# Design review: a nanobody against an Actinomycetes cyclase

Target sequence: MITLFIRHGVNDFDSFKKGYDDLKPIRDKLGVLKDAMYTEVGNENNITVTHTFATQELVDNFLTSSELQAAVNDLGVIADSFTAVITEQV

Starting nanobody (VHH): EVQLLESGGGLVQPGGSLRLSCAASGRTGGIFYMGWFRQAPGKGREFVATILLFLGSTYYGDSVKGRFTISRDNSKNTAYLQMNSLRAEDTAVYYCAAKLYSSRDKYDPSGYDYWGQGTQVTVSS

This is the structural model for those sequences.
């Protein structure tokens, strides 16, 4: 099991959350088994999302999906703050 | 494993233009940034430009901002560096680099996991 941790700022949390939730069918199609969203304590516009996948290949497909890339560009993500790490549970 | 193949270097007059290409092959889905660093004789590798492949955001070194443009074609796993208004100070070996998903700094050579062979750019009368 591999978990992708993504952290970034957003312009507006409520807009981001709604858009993120609307993208669940795309995440499911790309093999996301579990997802969770977190805000930084004291800063609701600093978002961490986690996506769990069965394999590294599914993570690679997720990150190269043109459909997902296009959709995420409309979510108000502050691109300079965007970081991502591919992890496994210890 | 990722392999990077650079092309497009050469000799050009001051004020001229060149376009560099960097084609990635292998396990390219793990690439977070693709970018260029350059190394002039007797100097370390200087950050030139990088692009966040997932979002398309671009970042430039101060010495090239306004003159160089980085872009990508994700369908070809290729990044491009358009270099305009070239100056003698731009003479260097230009290295394409790929940064995997990690917390390392996108402006620092130590943050990049894979490197191309380098292509010479010479700006001379």
């Amino acid at each position: 099991m591999i978990t992708l941790f993504i952290r970034h700022g957003v312009n507006d949390f409520d807009s981001f959350k709604k858009g993120y939730d609307d993208l669940k069918p795309i995440r499911d199609k790309l093999g996301v088994l579990k997802d969770a969203m977190y805000t930084e304590v004291g800063n609701e516009n600093n978002i961490t999302v986690t996506h769990t996948f069965a394999t590294q290949e599914l993570v690679d497909n997720f990150l190269t999906s043109s459909e997902l890339q296009a959709a995420v560009n409309d979510l108000g993500v502050i691109a300079d703050s965007f970081t991502a790490v591919i992890t496994e549970q210890v | 494993e990722v392999q990077l193949l650079e092309s497009g270097g050469g000799l050009v007059q001051p004020g001229g233009s060149l376009r560099l290409s960097c084609a990635a092959s292998g396990r390219t889905g793990g690439i977070f940034y693709m970018g260029w660093f350059r190394q002039a004789p007797g100097k370390g590798r200087e950050f030139v430009a990088t692009i966040l492949l997932f979002l398309g955001s671009t970042y430039y070194g101060d010495s090239v901002k306004g003159r160089f443009t980085i872009s990508r074609d994700n369908s070809k796993n290729t990044a491009y560096l358009q270099m305009n208004s070239l100056r003698a100070e731009d003479t260097a070996v230009y290295y394409c680099a790929a940064k995997l998903y990690s917390s390392r700094d996108k402006y620092d050579p130590s943050g990049y996991d894979y490197w191309g062979q380098g292509t010479q750019v010479t700006v001379s009368s």

The target is a cyclase from an Actinomycetes bacterium, possibly a single domain of it. The site combines a helical face, carrying target D60, L63, L68, Q69 and V72, with a stretch running from target A79 through D80 and F82 into a strand at T83 and A84.

In the starting binder, F32, L52, F54 and L55 gather around target F82, and S102 makes a backbone-to-backbone hydrogen bond with target A84. R27 and K106 form salt bridges with target D60 and D80, respectively.

Residues belong to the binder unless labelled as the target's, and numbering is sequential along each chain. All structures and binding outcomes here are computer predictions, not measurements.

## CDR1 and CDR2 on the helical face

The predicted effect of G to V at position 30 is neutral. This CDR1 glycine only grazes target D60, and valine does little more, brushing target Q56 and D60 while F54 loses contact with target F82. The starting design remains the current lead.

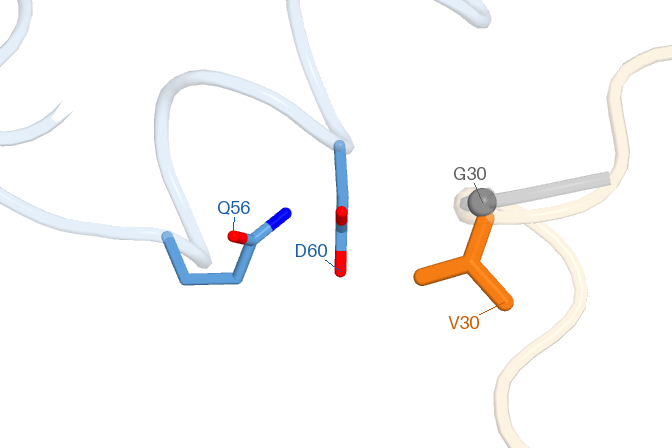
G to V at position 30, with the old residue gray, the new one orange and target Q56 and D60 blue. Here and below, any dashes link polar atoms that lie close in one sampled model; the text goes by what most predictions agree on, which may be fewer bonds.

With F to Q at position 54 and L to W at position 55, the modelled interaction is severely undermined. In the current lead, F54 lies against target L63, L68, Q69, V72 and F82, and L55 against target A79 and F82. The variant cannot be placed reliably. A polar amide and a bulky indole may both suit this greasy patch poorly, but their effects cannot be separated.

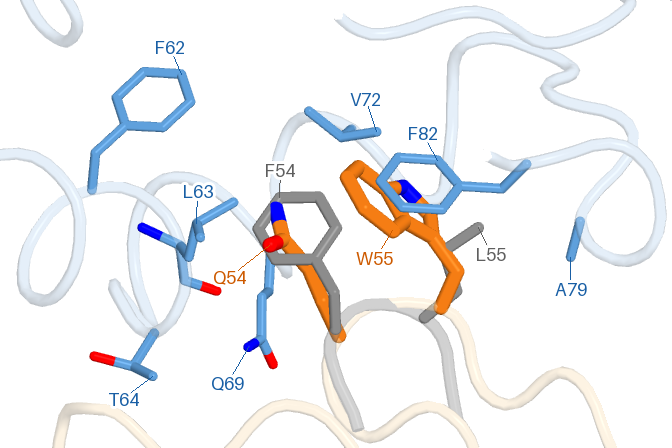
F to Q at position 54 and L to W at position 55, near target L63, V72, A79 and F82.

G to K at position 29 with L to V at position 52 amounts to a large predicted setback. G29 lightly meets target D60, L63 and T64, while L52 rests on target F82. No dependable bound structure emerges, so the idea that valine is too short to reach that ring is only an inference.

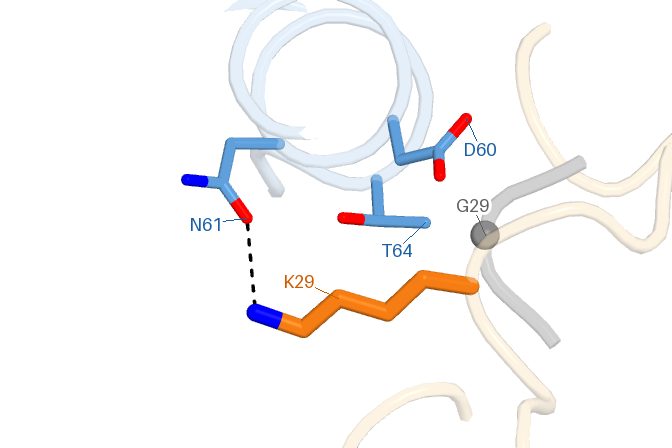
G to K at position 29, beside target D60, N61 and T64.

## The loops around target F82 and the adjoining strand

If you change S to A at position 102 and R to L at position 104, predicted binding goes up. A102 keeps the backbone bond to target A84 and settles against target F82, T83 and A84. L104 reaches target S81 and T83, where arginine had no stable partner.

Closer CDR3 packing plausibly outweighs the loss of the R27 salt bridge and of Y101's contacts with target L63 and I86, though neither change can claim the credit alone. This variant becomes the current lead.

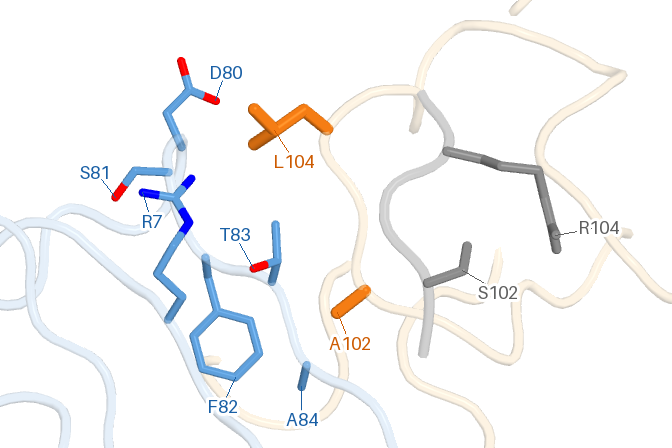
S to A at position 102 and R to L at position 104 along target S81 to A84, with the old binder laid onto the new pose.

With F to L at position 54 and K to R at position 106, the binder is expected to be looser than the current lead. Leucine keeps target L63 and F82 and adds target F62, but gives up target L68, Q69 and V72. Position 106 trades its salt bridge for a hydrogen bond to the backbone of target D80. Reduced coverage of the helical face is a plausible cause.

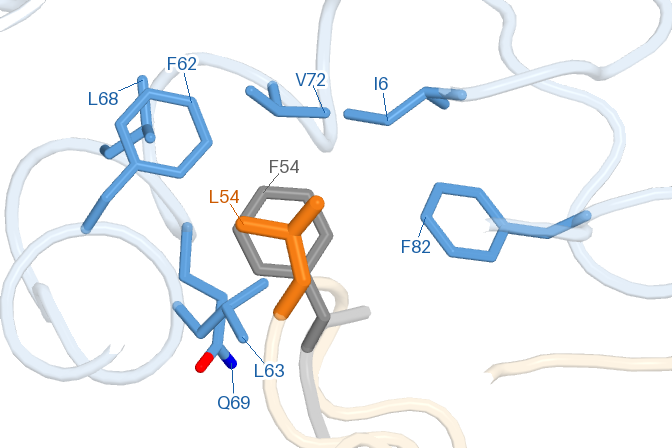
F to L at position 54, among target F62, L63, L68, Q69, V72 and F82.

If L to E at position 104 is introduced, the computed verdict is no change. Glutamate leaves target S81 and T83 and only skims target R7, while Y59 gains a hydrogen bond to target D80. Leucine's packing therefore seems dispensable, although L104 stays in the current lead.

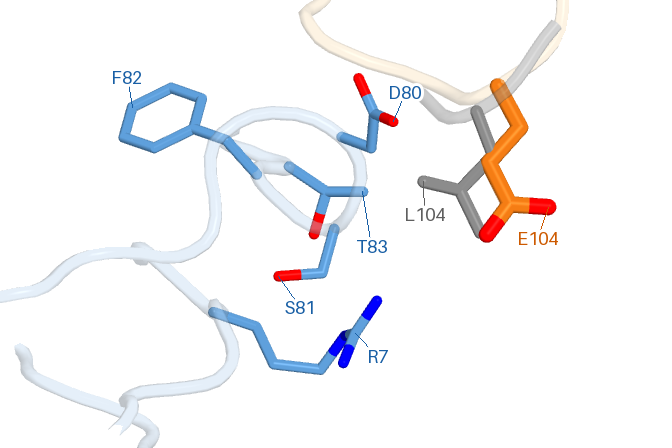
L to E at position 104, near target R7, S81 and T83.

The predicted effect of Y to F at position 33 with L to Y at position 55 is detrimental. Neither residue at 33 holds a steady target contact. Y55 retains target V72 and F82, adds target V77 and hydrogen-bonds to target H8, but loses leucine's contact with target A79 and its backbone bond to target N73. F54 also comes off target F82, suggesting that the larger ring disturbs its neighbor.

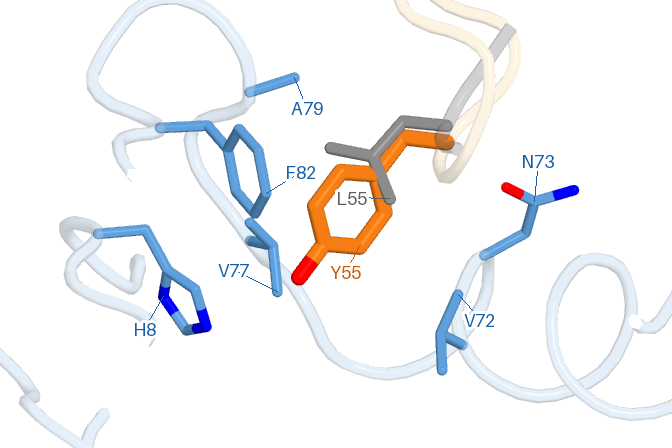
L to Y at position 55, among target H8, V72, N73, V77, A79 and F82.

With F to T at position 54 and A to I at position 102, the modelled interaction is badly weakened, and no credible docking remains. Threonine probably cannot span the patch that phenylalanine covers, and branched isoleucine may crowd the backbone pairing with target A84. Either could be responsible.

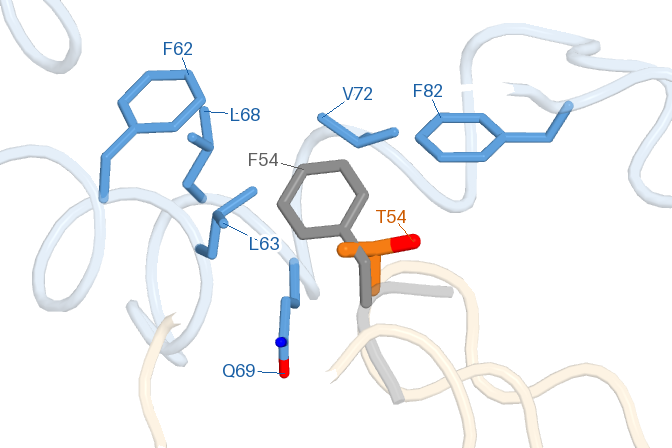
F to T at position 54, facing target L63, L68, Q69, V72 and F82.

A to W at position 102 is a large computed setback. Tryptophan touches more of the target, adding its F5, I6 and V85, but the backbone bond to target A84 disappears and F32 leaves target F82. A small side chain seems to matter here because it lets the two backbones meet.

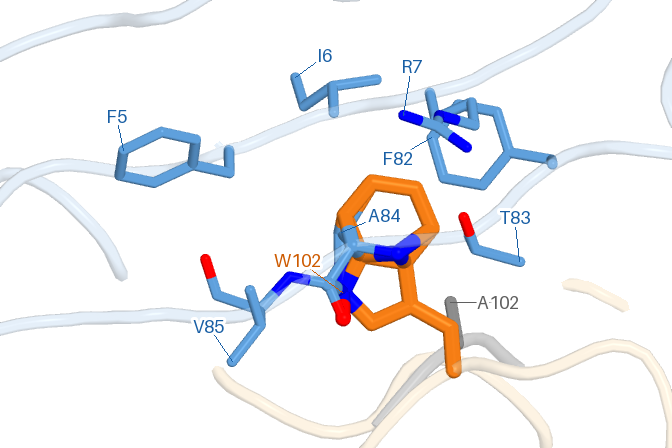
A to W at position 102, with target F5, I6 and F82 to V85.

If you change Y to Q at position 101, predicted binding rises. In the current lead, tyrosine only brushes target A84 and V85, whereas glutamine rests against target V85. A slimmer, flexible side chain may fit more easily beside the strand. Q101 is carried forward.

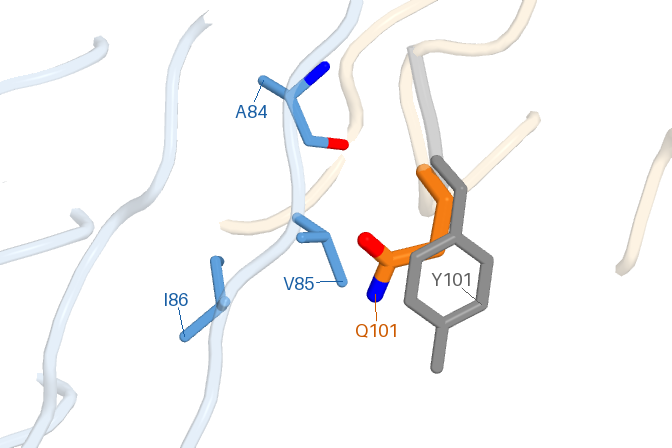
Y to Q at position 101, beside target A84, V85 and I86.

## The rim near target D60 and D80

With G to V at position 30 on this background, the binder is expected to be on par with the current lead. Valine now sits against target D60 and L63, but F54 loses target V72 and Q101 loses target V85. These shifts may cancel, and glycine stays.

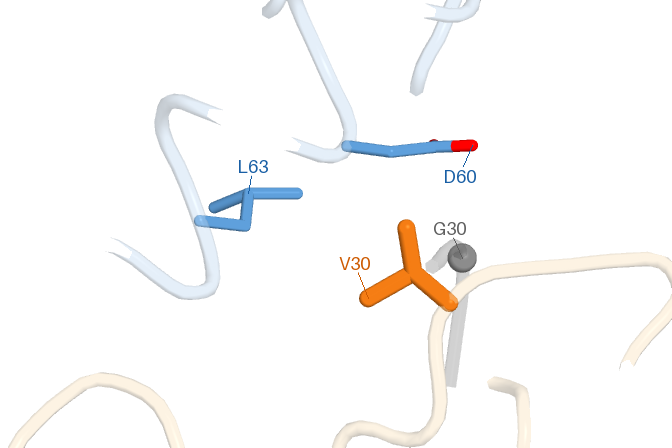
G to V at position 30, with target D60 and L63.

If Q to M at position 101 and Y to K at position 107 are introduced, the prediction is no change. Methionine gives up target V85 and merely grazes target A84, while lysine loses tyrosine's faint contact with target D80. Neither original contact appears essential, and neither change is kept.

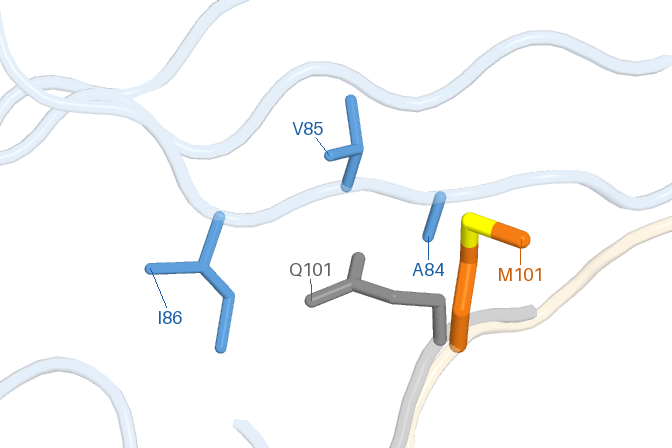
Q to M at position 101, beside target A84, V85 and I86.

The computed effect of G to K at position 29 alone is neutral, and it is not adopted. Lysine leans on target D60 without a salt bridge. Y59, K106 and Y107 gain contacts at target D80, while contacts with target Q69, V72 and V85 are lost. This points to valine at 52 as the problem in the earlier pair, although the background has since changed.

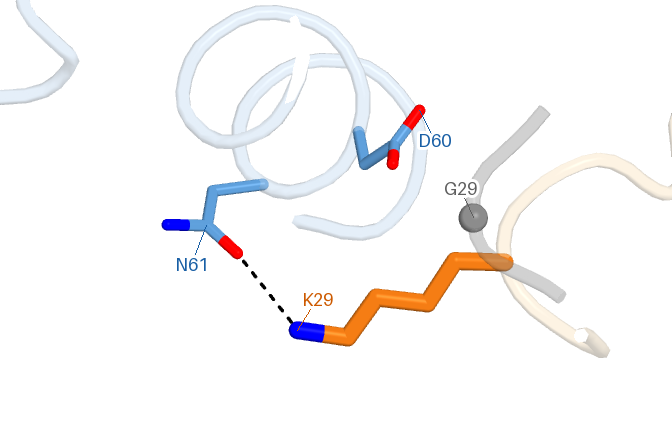
G to K at position 29, near target D60 and N61.

After Y to R at position 59, the modelled interaction is about as strong as before. This CDR2 arginine replaces glancing contacts at target A79 and D80 with a salt bridge to the latter, while Q101 slips off target V85. An exposed charge pair may barely repay the cost of shedding water. Y59 stays.

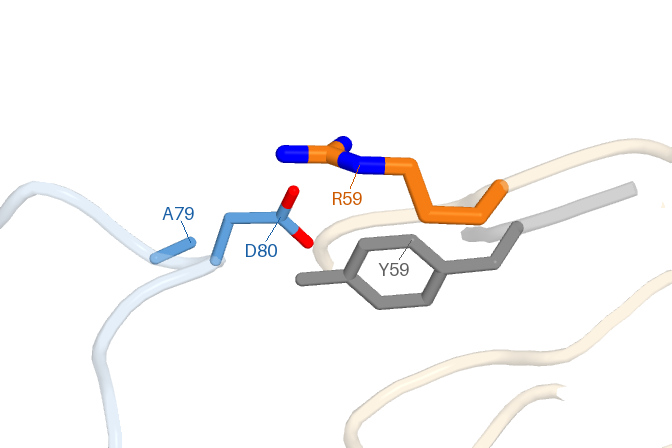
Y to R at position 59, near target A79 and D80.

G to R at position 29 comes out as a neutral change in the prediction, so glycine remains. Arginine lies on target D60 and hydrogen-bonds to target N61, and contacts grow around target D80. Perhaps offsetting this, F54 loses target Q69 and V72, and framework N74 loses its bond to target Q69.

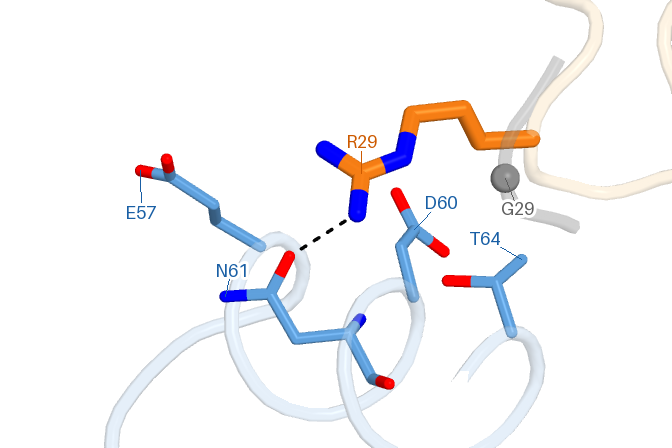
G to R at position 29, with target E57, D60, N61 and T64.

If you change S to G at position 57, predicted binding goes down. A light touch on target A79 vanishes, L55 gains target V72 and Q101 loses target V85. These small shifts do not explain the result, though glycine might make CDR2 too flexible.

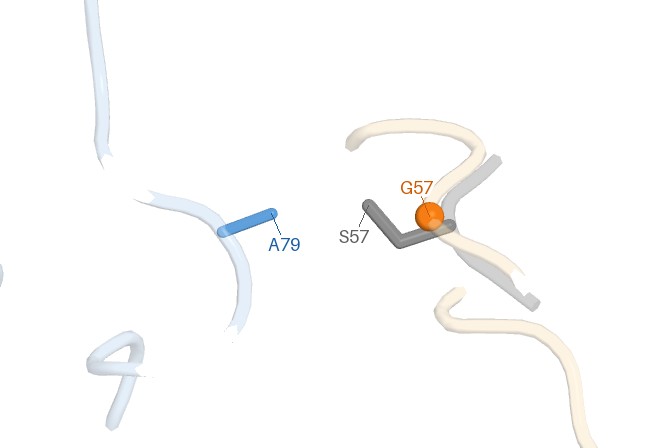
S to G at position 57, beside target A79.

With K to R at position 106 alone, the binder is expected to be tighter than the current lead, and replaces it. The salt bridge to target D80 gives way to a hydrogen bond to that residue's backbone. Y59 also bonds to target D80, while Q101 loses target V85. Arginine's longer reach and broad hydrogen-bonding head may suit this spot, which implicates leucine at 54 in the earlier paired loss.

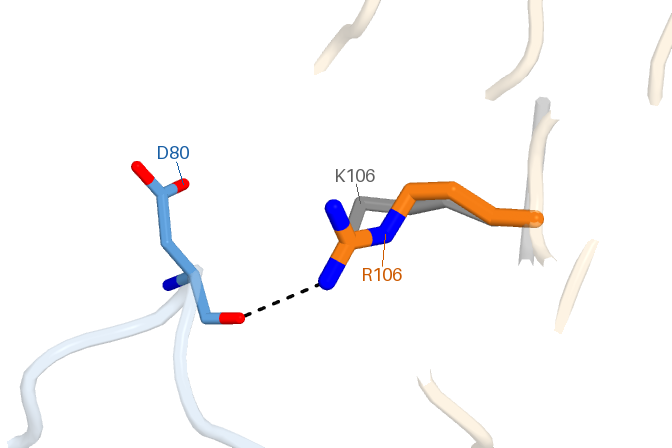
K to R at position 106, beside target D80.

If G to M at position 29 is introduced, the computed verdict is impairment. Methionine spreads over target Q56, E57 and D60, and R27 loses its salt bridge. New bonds from L53 and R72 to target Q69 suggest a shifted pose. Since lysine and arginine are tolerated here, size alone is an unlikely cause, and a nonpolar chain may be a poor match for this acidic surface.

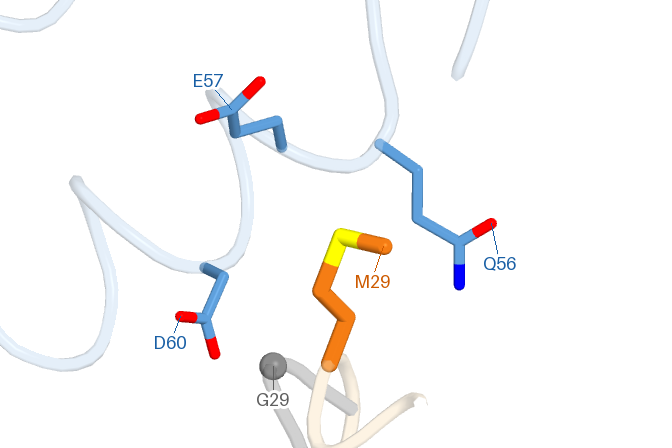
G to M at position 29 near target Q56, E57 and D60, with the old binder laid onto the new pose.

The predicted effect of G to V at position 30, now alongside R106, is neutral. Valine contacts target D60, L63 and I86, but R27 loses its salt bridge and F54 loses target V72. Contact again seems to be redistributed, and the change is not kept.

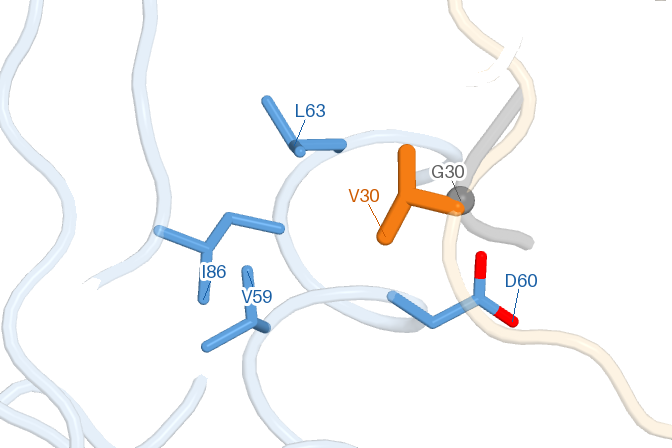
G to V at position 30, among target V59, D60, L63 and I86.

## The interface as a whole

Best design overall: EVQLLESGGGLVQPGGSLRLSCAASGRTGGIFYMGWFRQAPGKGREFVATILLFLGSTYYGDSVKGRFTISRDNSKNTAYLQMNSLRAEDTAVYYCAAKLQASLDRYDPSGYDYWGQGTQVTVSS

It carries Y to Q at position 101, S to A at position 102, R to L at position 104 and K to R at position 106, all in CDR3. Its predicted binding is far better than the starting design's, with moderate confidence in the modelled interface.

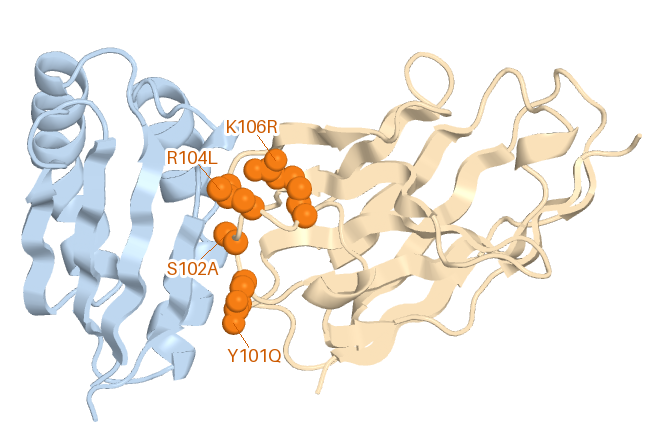
The whole complex, with the target pale blue, the binder pale orange and the changed side chains as orange spheres.

The predictions favor a hydrophobic cluster of F32, L52, F54 and L55 around target F82, with the F54 ring extending across the helical face. Every variant altering 52, 54 or 55 fares worse, though each carries a second change. Along the target strand, they favor a small residue at 102 that preserves the backbone bond to target A84, and glutamine over tyrosine at 101. Position 104 accepts leucine or glutamate. Near target D80, arginine is preferred to lysine at 106.

The predictions argue against bulk at 102, glycine at 57 and methionine at 29. Extra contacts from valine at 30, a basic residue at 29 or a salt bridge from 59 bring no computed gain, so the hydrophobic cluster and the backbone pairing deserve priority.